Side-chain swaps in a minibinder against a type 11 methyltransferase

Target, methyltransferase type 11 from Gammaproteobacteria: MISIARNKHPDVNFIHGDICEHQITDKYDFITAWDSIWHVPLNEQRNVITKIVEMLNPGGVFIFSFGGTDEQGEHTNSVMGPEVYYSTLGTHGFLQLFIELGCVIRHLEFDQYPELHTYLIVEQSSV

Starting minibinder, 76 residues: NSVFFNDNFGFLLPLKKETDEITFIRPRPYKEKYSFETVVRSLRKIAKILRLYGFDVKMKIEDDDIVRLDIKAKNR

This is the structural model for those sequences.
Amino acid sequence: MISIARNKHPDVNFIHGDICEHQITDKYDFITAWDSIWHVPLNEQRNVITKIVEMLNPGGVFIFSFGGTDEQGEHTNSVMGPEVYYSTLGTHGFLQLFIELGCVIRHLEFDQYPELHTYLIVEQSSV
Amino acid sequence: NSVFFNDNFGFLLPLKKETDEITFIRPRPYKEKYSFETVVRSLRKIAKILRLYGFDVKMKIEDDDIVRLDIKAKNR
């Protein structure tokens, strides 16, 4: 059983559900994580990304959105409302990690300009 | 159905190209920082990308409250 970010933010254990329980035994050809990864604690971001890449068949594709900052970081939105936690490795941090994992970068786009909302399409090696 | 969504944190949707048939539903955000128009635009983009990678995707907006994607492997 795979638990991601359980200790810091129980409310972000959504990846823990059915998908996390099948991570080791199942492989997928296309994984979309939209507006979800940025709620993972900063210190778990690399682990979560690594596990998702491990869930891909050779040639499989991962598409996800993230905060496209220059540097890694985290913050909570605490202005006048409930706190919502966010984190990111930043654009360079994610690119560097996927290259380390042997993935091919297929597309990068700041898709909500002028917001820093960004998405990547990466492909697992065909080997 | 292998549909995963998170009302507070977006969604994660894993697909097996040869076997999965999924109906994915994204309701209007209650307290999200997005407008519903932004949600629709994002899902239209995802549908387009899925089609490029070999999925048959039908997208429908129901009652201005729900975006529905019917996703299945090619040849279905």
């Amino acid at each position: 059983m795979i638990s991601i970010a359980r200790n810091k933010h129980p409310d972000v254990n959504f990846i823990h559900g059915d998908i996390c329980e099948h991570q080791i035994t199942d492989k997928y050809d296309f994984i979309t994580a939209w507006d979800s990864i940025w709620h993972v604690p900063l210190n778990e971001q690399r682990n979560v990304i690594t596990k998702i890449v491990e869930m891909l068949n050779p040639g499989g594709v991962f598409i996800f959105s993230f905060g496209g900052t220059d540097e890694q970081g985290e913050h909570t939105n605490s202005v006048m409302g409930p706190e919502v936690y966010y984190s990111t490795l930043g654009t360079h941090g994610f690119l560097q990690l996927f290259i380390e994992l042997g993935c091919v970068i297929r597309h990068l786009e700041f898709d909500q300009y002028p917001e820093l909302h960004t998405y990547l399409i990466v492909e697992q090696s065909s080997v | 159905n292998s549909v995963f969504f998170n009302d507070n944190f977006g969604f994660l949707l894993p697909l097996k190209k040869e076997t999965d048939e999924i109906t994915f539903i994204r309701p209007r955000p209650y307290k999200e920082k997005y407008s519903f128009e932004t949600v629709v635009r994002s899902l239209r983009k995802i549908a387009k990308i899925l089609r490029l990678y070999g999925f048959d995707v039908k997208m429908k907006i129901e009652d201005d409250d729900i975006v529905r994607l019917d996703i299945k492997a090619k040849n279905r």

Every structure and every effect on binding described here came from computation, not experiment.

1. F4V/K45N was made in the starting design, which served as the template, meaning the best design so far. Binder F4 had no steady target contact, while K45, in the helix, formed a salt bridge with target D111 and lay against Y119. The predicted verdict was strongly detrimental. No reliable complex emerged. Asparagine is short and uncharged, so losing the salt bridge was a plausible cause, although F4V may have contributed.

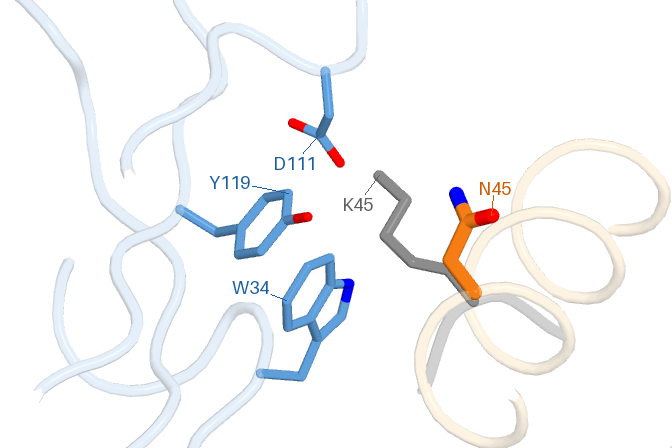
K45N laid onto the template's pose near target W34, D111 and Y119, with the old side chain gray, the new one orange and target residues blue. These views use one predicted model apiece and draw its polar contacts as dashes; the text follows the consensus of the predictions, so the two can differ.

2. R41L/K45R/F55A changed two helix residues and one in strand 4. Binder R41 grazed target Q112, K45 paired with target D111, and F55 rested on target F30. Relative to the template, these swaps were predicted to be very harmful to binding. The mutant could not be placed with confidence. Arginine kept the positive charge, but its different shape, the lost aromatic ring or R41L could each have been responsible.

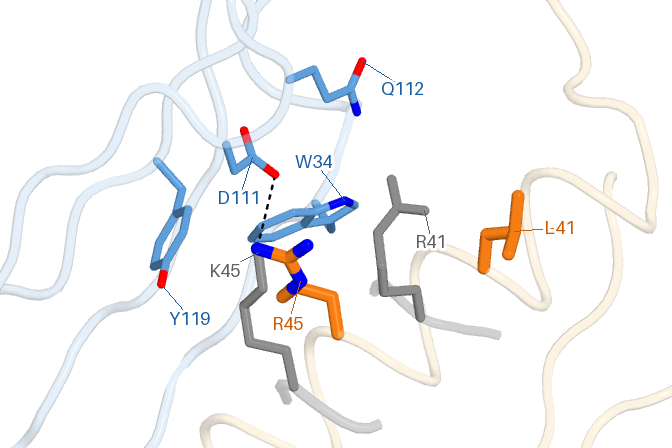
K45R and R41L with target W34, D111, Q112 and Y119.

3. L12I/S42D altered binder L12 in strand 2, which touched target I19, I31 and A33, and helix residue S42, which touched target W34. The model suggested higher affinity than before, and this mutant became the template. I12 kept target I19 and A33 but left I31, and binder L15 lost its packing against target F30. D42 hydrogen-bonded to target W34, despite sitting near the like-charged D35 and D111. That bond or isoleucine's preference for strands may have helped, but neither swap was isolated.

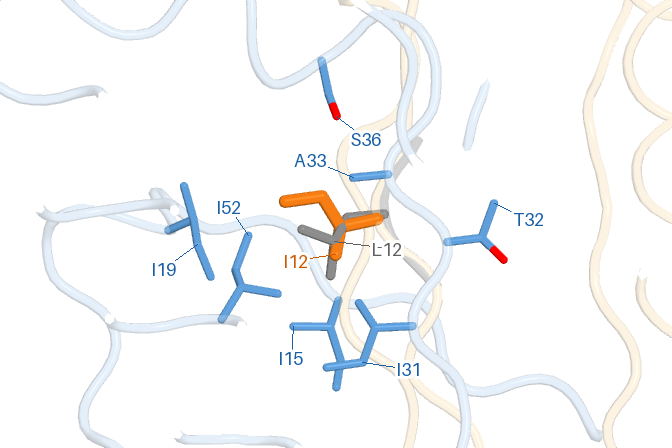
L12I among target I15, I19, I31, T32, A33, S36 and I52.

4. F9K/L13R/L15I changed binder F9, a loop residue without steady contact, and two strand 2 residues. The backbone of L13 hydrogen-bonded to that of target T32, and L15 did likewise with target D29 and F30. Following these swaps, the binder was expected to bind far more weakly. No dependable pose was found. Backbone bonds need no particular side chain, so the damage may have come indirectly, through altered packing around the strand.

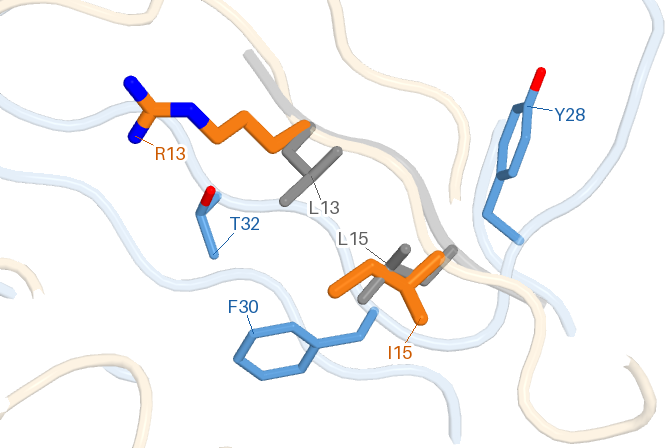
L15I and L13R with target Y28, F30 and T32.

5. V3I/F9R/D63K replaced binder V3, a loop residue touching target I15, along with F9 and strand 4 residue D63, neither in steady contact. Placed in the template, the swaps shifted predicted binding favorably, and all were carried forward. I3 let go of target I15, R9 only brushed target D35, and K63 found no steady partner. In strand 1, however, binder F4 gained target Y28 and M55, and F5 gained target S36. Better seating of that strand, or more positive charge toward an acidic surface, might explain the gain.

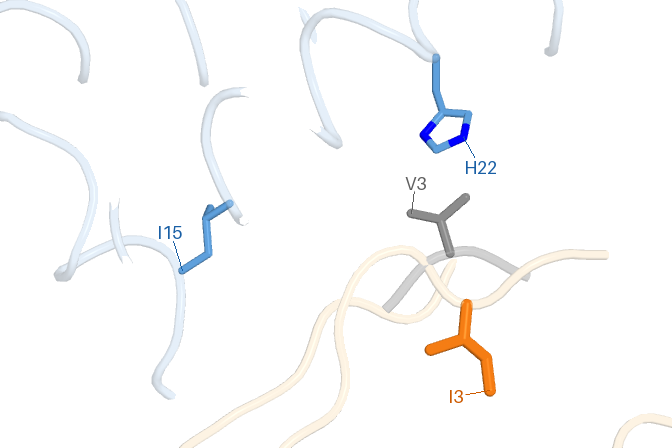
V3I with target I15 and H22.

6. P14L/F55Y changed binder P14, which sat in strand 2 against target Y28, and F55, which sat against target F30. With these swaps in place, the binder was modelled as binding more loosely. L14 extended to target I31 and M55, and Y55 stayed on target F30, but binder F4 and F5 lost their recently gained contacts. Proline may have shaped the strand so that F4 could settle nearby, though the added hydroxyl at position 55 could also have mattered.

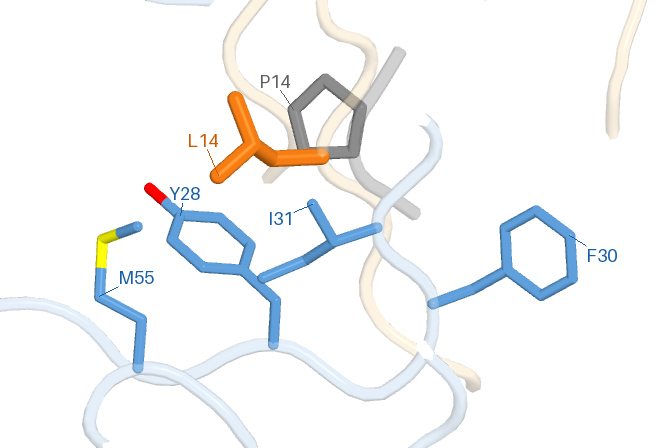
P14L with target Y28, F30, I31 and M55.

7. F11I/L13F/K17I ran along strand 2 into the next loop. Binder F11 lay against target T32 and W34 and made backbone hydrogen bonds to W34 and S36. L13 bonded through its backbone to target T32, and K17 to target D29. The computed verdict was severely detrimental. The pose shifted, and although F13 and I17 kept their backbone bonds, I11 only skimmed the target. Loss of the aromatic anchor and its strand pairing seemed the likeliest cause, but was not tested separately.

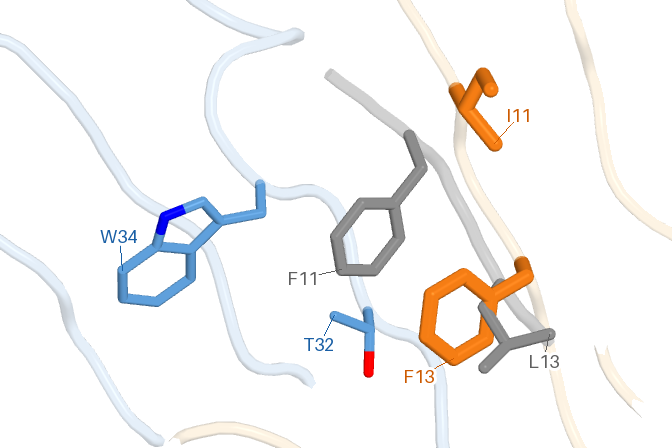
F11I and L13F with target T32 and W34.

8. D7P/K31N/Y53Q replaced binder D7 in strand 1 and K31 in a loop, neither in steady contact, and helix residue Y53, which covered target F30, V61 and I121. The prediction put this mutant far below the template for binding. In a shifted pose, Q53 retained only target V61. Glutamine probably covered the hydrophobic patch less well than a ring, and proline may also have distorted strand 1.

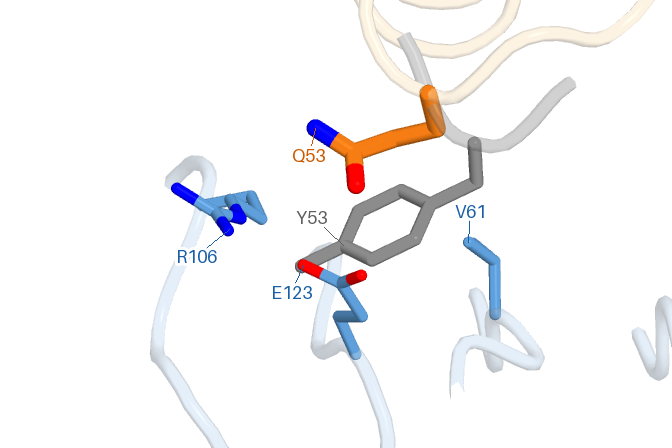
Y53Q, with the old binder laid onto the new pose, near target V61, R106 and E123.

9. D7F/I46Y/Y53R changed the noncontacting binder D7, helix residue I46, which touched target T32 and W34, and Y53 on the patch around target V61. The model suggested much lower affinity than before. It gave no trustworthy complex. Tyrosine may have been too bulky at position 46, and arginine would have brought a charge to a largely nonpolar surface close to target R106.

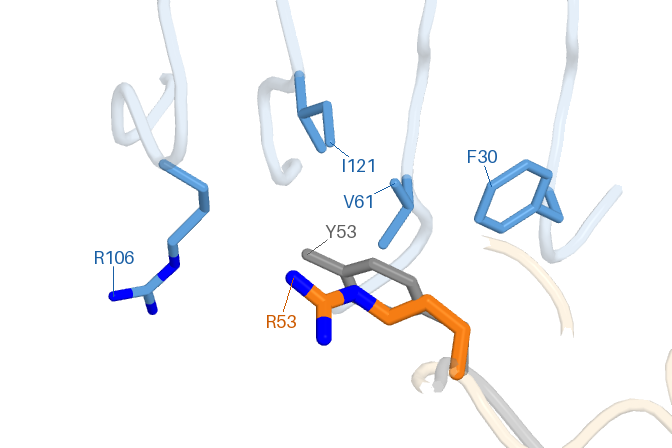
Y53R laid onto the template's pose near target F30, V61, R106 and I121.

10. P14L/K48R changed the binder proline beside target Y28 and a helix lysine with no steady contact. After these swaps, predicted binding was weaker. R48 likewise found no partner, while L14 touched target Y28 and I31. Binder F4 again lost target Y28 and M55, and F5 lost target S36. Since K48R was conservative, suspicion fell mainly on removing the proline.

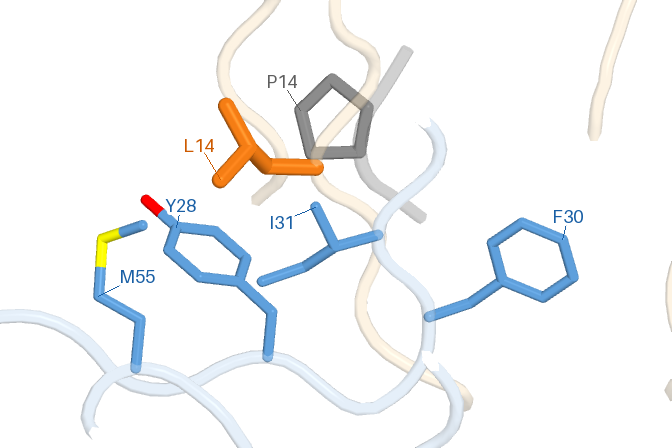
P14L beside target Y28, F30, I31 and M55.

11. N6P/P14L replaced binder N6, a strand 1 residue without steady contact, and P14, which leaned on target Y28. Introduced into the template, the pair moved computed binding unfavorably. The pose changed, with P6 reaching target S36 and L14 adding target I31. These gains apparently did not make up for binder F4 leaving target Y28 and M55.

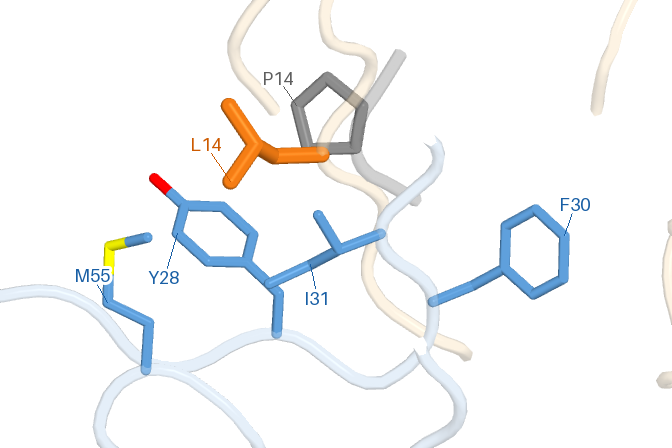
P14L near target Y28, F30, I31 and M55.

12. N8G/P14L combined a swap at the noncontacting binder loop residue N8 with the same swap next to target Y28. Once both were made, the binder was expected to hold the target more loosely. L14 touched target Y28, I31 and M55 in a shifted pose, while binder F4 lost Y28 and M55 and F5 lost target S36. Seeing this outcome with several different companions strengthened the inference that P14L was costly.

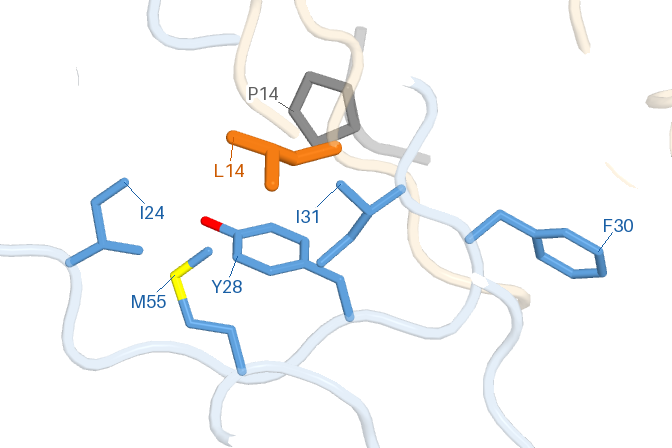
P14L with target I24, Y28, F30, I31 and M55.

13. L50A/F55Y changed binder L50 in the helix and F55 in strand 4, both resting on target F30. The modelled verdict was highly detrimental. Both new residues still touched F30, but the binder moved, and its F4 traded target I19, Y28 and M55 for F14. The local contacts did not explain so large a loss. A cavity left by alanine, next to a more polar ring, may have loosened the hydrophobic cluster.

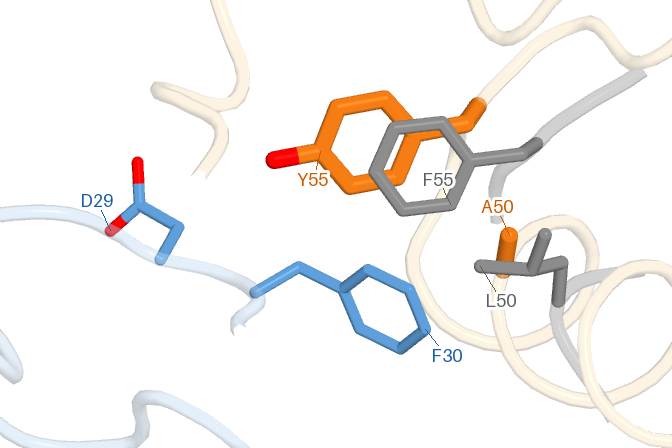
F55Y and L50A with target D29 and F30.

14. L15Y/D42S changed binder L15, whose backbone paired with target D29 and F30, and restored serine at position 42, where aspartate hydrogen-bonded to target W34. Compared with the template, this was predicted to impair binding greatly. Y15 kept the backbone bonds and settled against target F30, but the pose shifted and strand 1 lost contacts. S42 also hydrogen-bonded to target W34, so that bond did not require aspartate. The bulk of tyrosine may have displaced the binder, though the reversion could not be excluded.

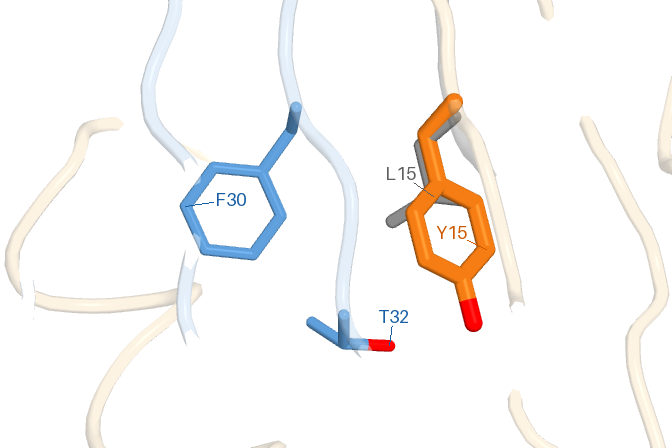
L15Y with target F30 and T32.

15. R9Q/D42E/I46T altered binder R9, which grazed target D35, D42, which bonded to target W34, and I46, which lay over target T32 and W34. The model indicated that affinity fell far below the template's. No confident placement resulted. Threonine would have offered less hydrophobic surface, while a longer acid and the loss of arginine might have increased repulsion from target D35.

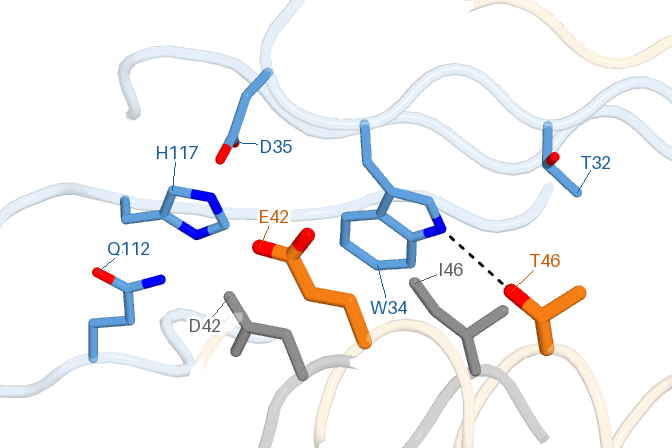
D42E and I46T with target T32, W34, D35, Q112 and H117.

16. P14A/K31F/L50Y replaced binder P14 on target Y28, the noncontacting K31, and L50 on target F30. Following these swaps, the binder was predicted to bind more weakly. A14 touched target Y28 and I31, F31 brushed target M80 and P82, and Y50 kept target F30 while hydrogen-bonding to T32. The pose shifted, and binder F4 left target I19, Y28 and M55. Alanine thus echoed leucine at position 14, suggesting that proline's shape mattered more than size, although the other swaps clouded the comparison.

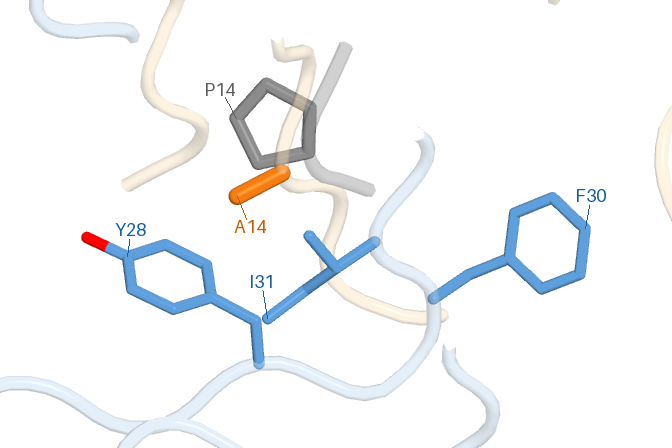
P14A with target Y28, F30 and I31.

17. R9V/K16M removed two positive charges from binder loops. R9 lightly touched target D35, while K16 formed a salt bridge with target D26 and lay along Y28. In the template, these swaps shifted predicted binding sharply for the worse. The complex could not be modelled reliably. Methionine resembles lysine's hydrocarbon stem but cannot form a salt bridge, so weaker attraction to the target's aspartates, at either position, was a reasonable explanation.

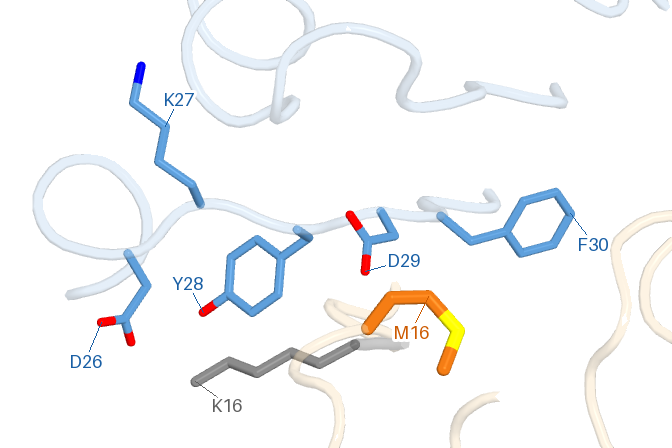
K16M with target D26, K27, Y28, D29 and F30.

The best design was mutant 5, carrying V3I/F9R/L12I/S42D/D63K. It was predicted to bind far better than the start, with a confidently modelled interface.

Final sequence: NSIFFNDNRGFILPLKKETDEITFIRPRPYKEKYSFETVVRDLRKIAKILRLYGFDVKMKIEKDDIVRLDIKAKNR

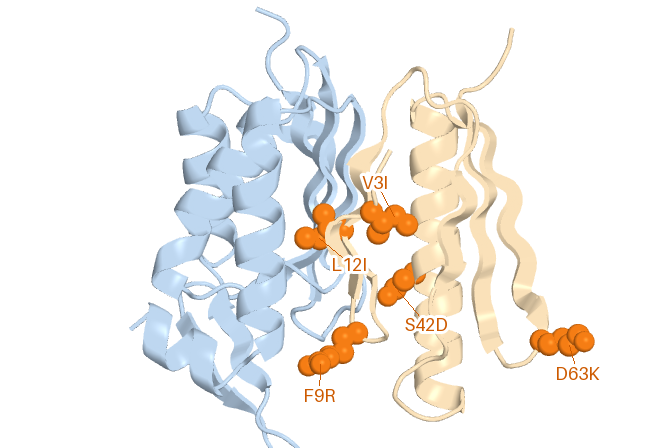
The whole final complex, with the target pale blue, the binder pale orange and side chains that differ from the start as orange spheres.

The predictions favored a binder that paired a strand with the target's D29 to W34 strand, through the backbones of binder F11, L13 and L15. Along it, they favored phenylalanine at 11 against target T32 and W34, an aliphatic residue at 12 against target I19 and A33, leucines at 13 and 15, and proline at 14 beside target Y28. Binder F4 added an aromatic contact with target I19, H22, Y28 and M55.

Across the target's sheet, the favored side chains were aliphatic at binder I46, I49 and L50 and aromatic at Y53 and F55, together covering target F30, T32, W34, V61, I63, Y119 and I121. At the rim, binder K16 and K45 paired with target D26 and D111. Binder R9 and D42 also belonged to the preferred design, though their roles were less clear.

The predictions argued against replacing P14, removing those rim charges, or resizing or adding polarity to the hydrophobic cluster. Extra local contacts did not pay off when binder F4 was dislodged. Every mutant combined swaps, so these preferences for individual positions remain inferences.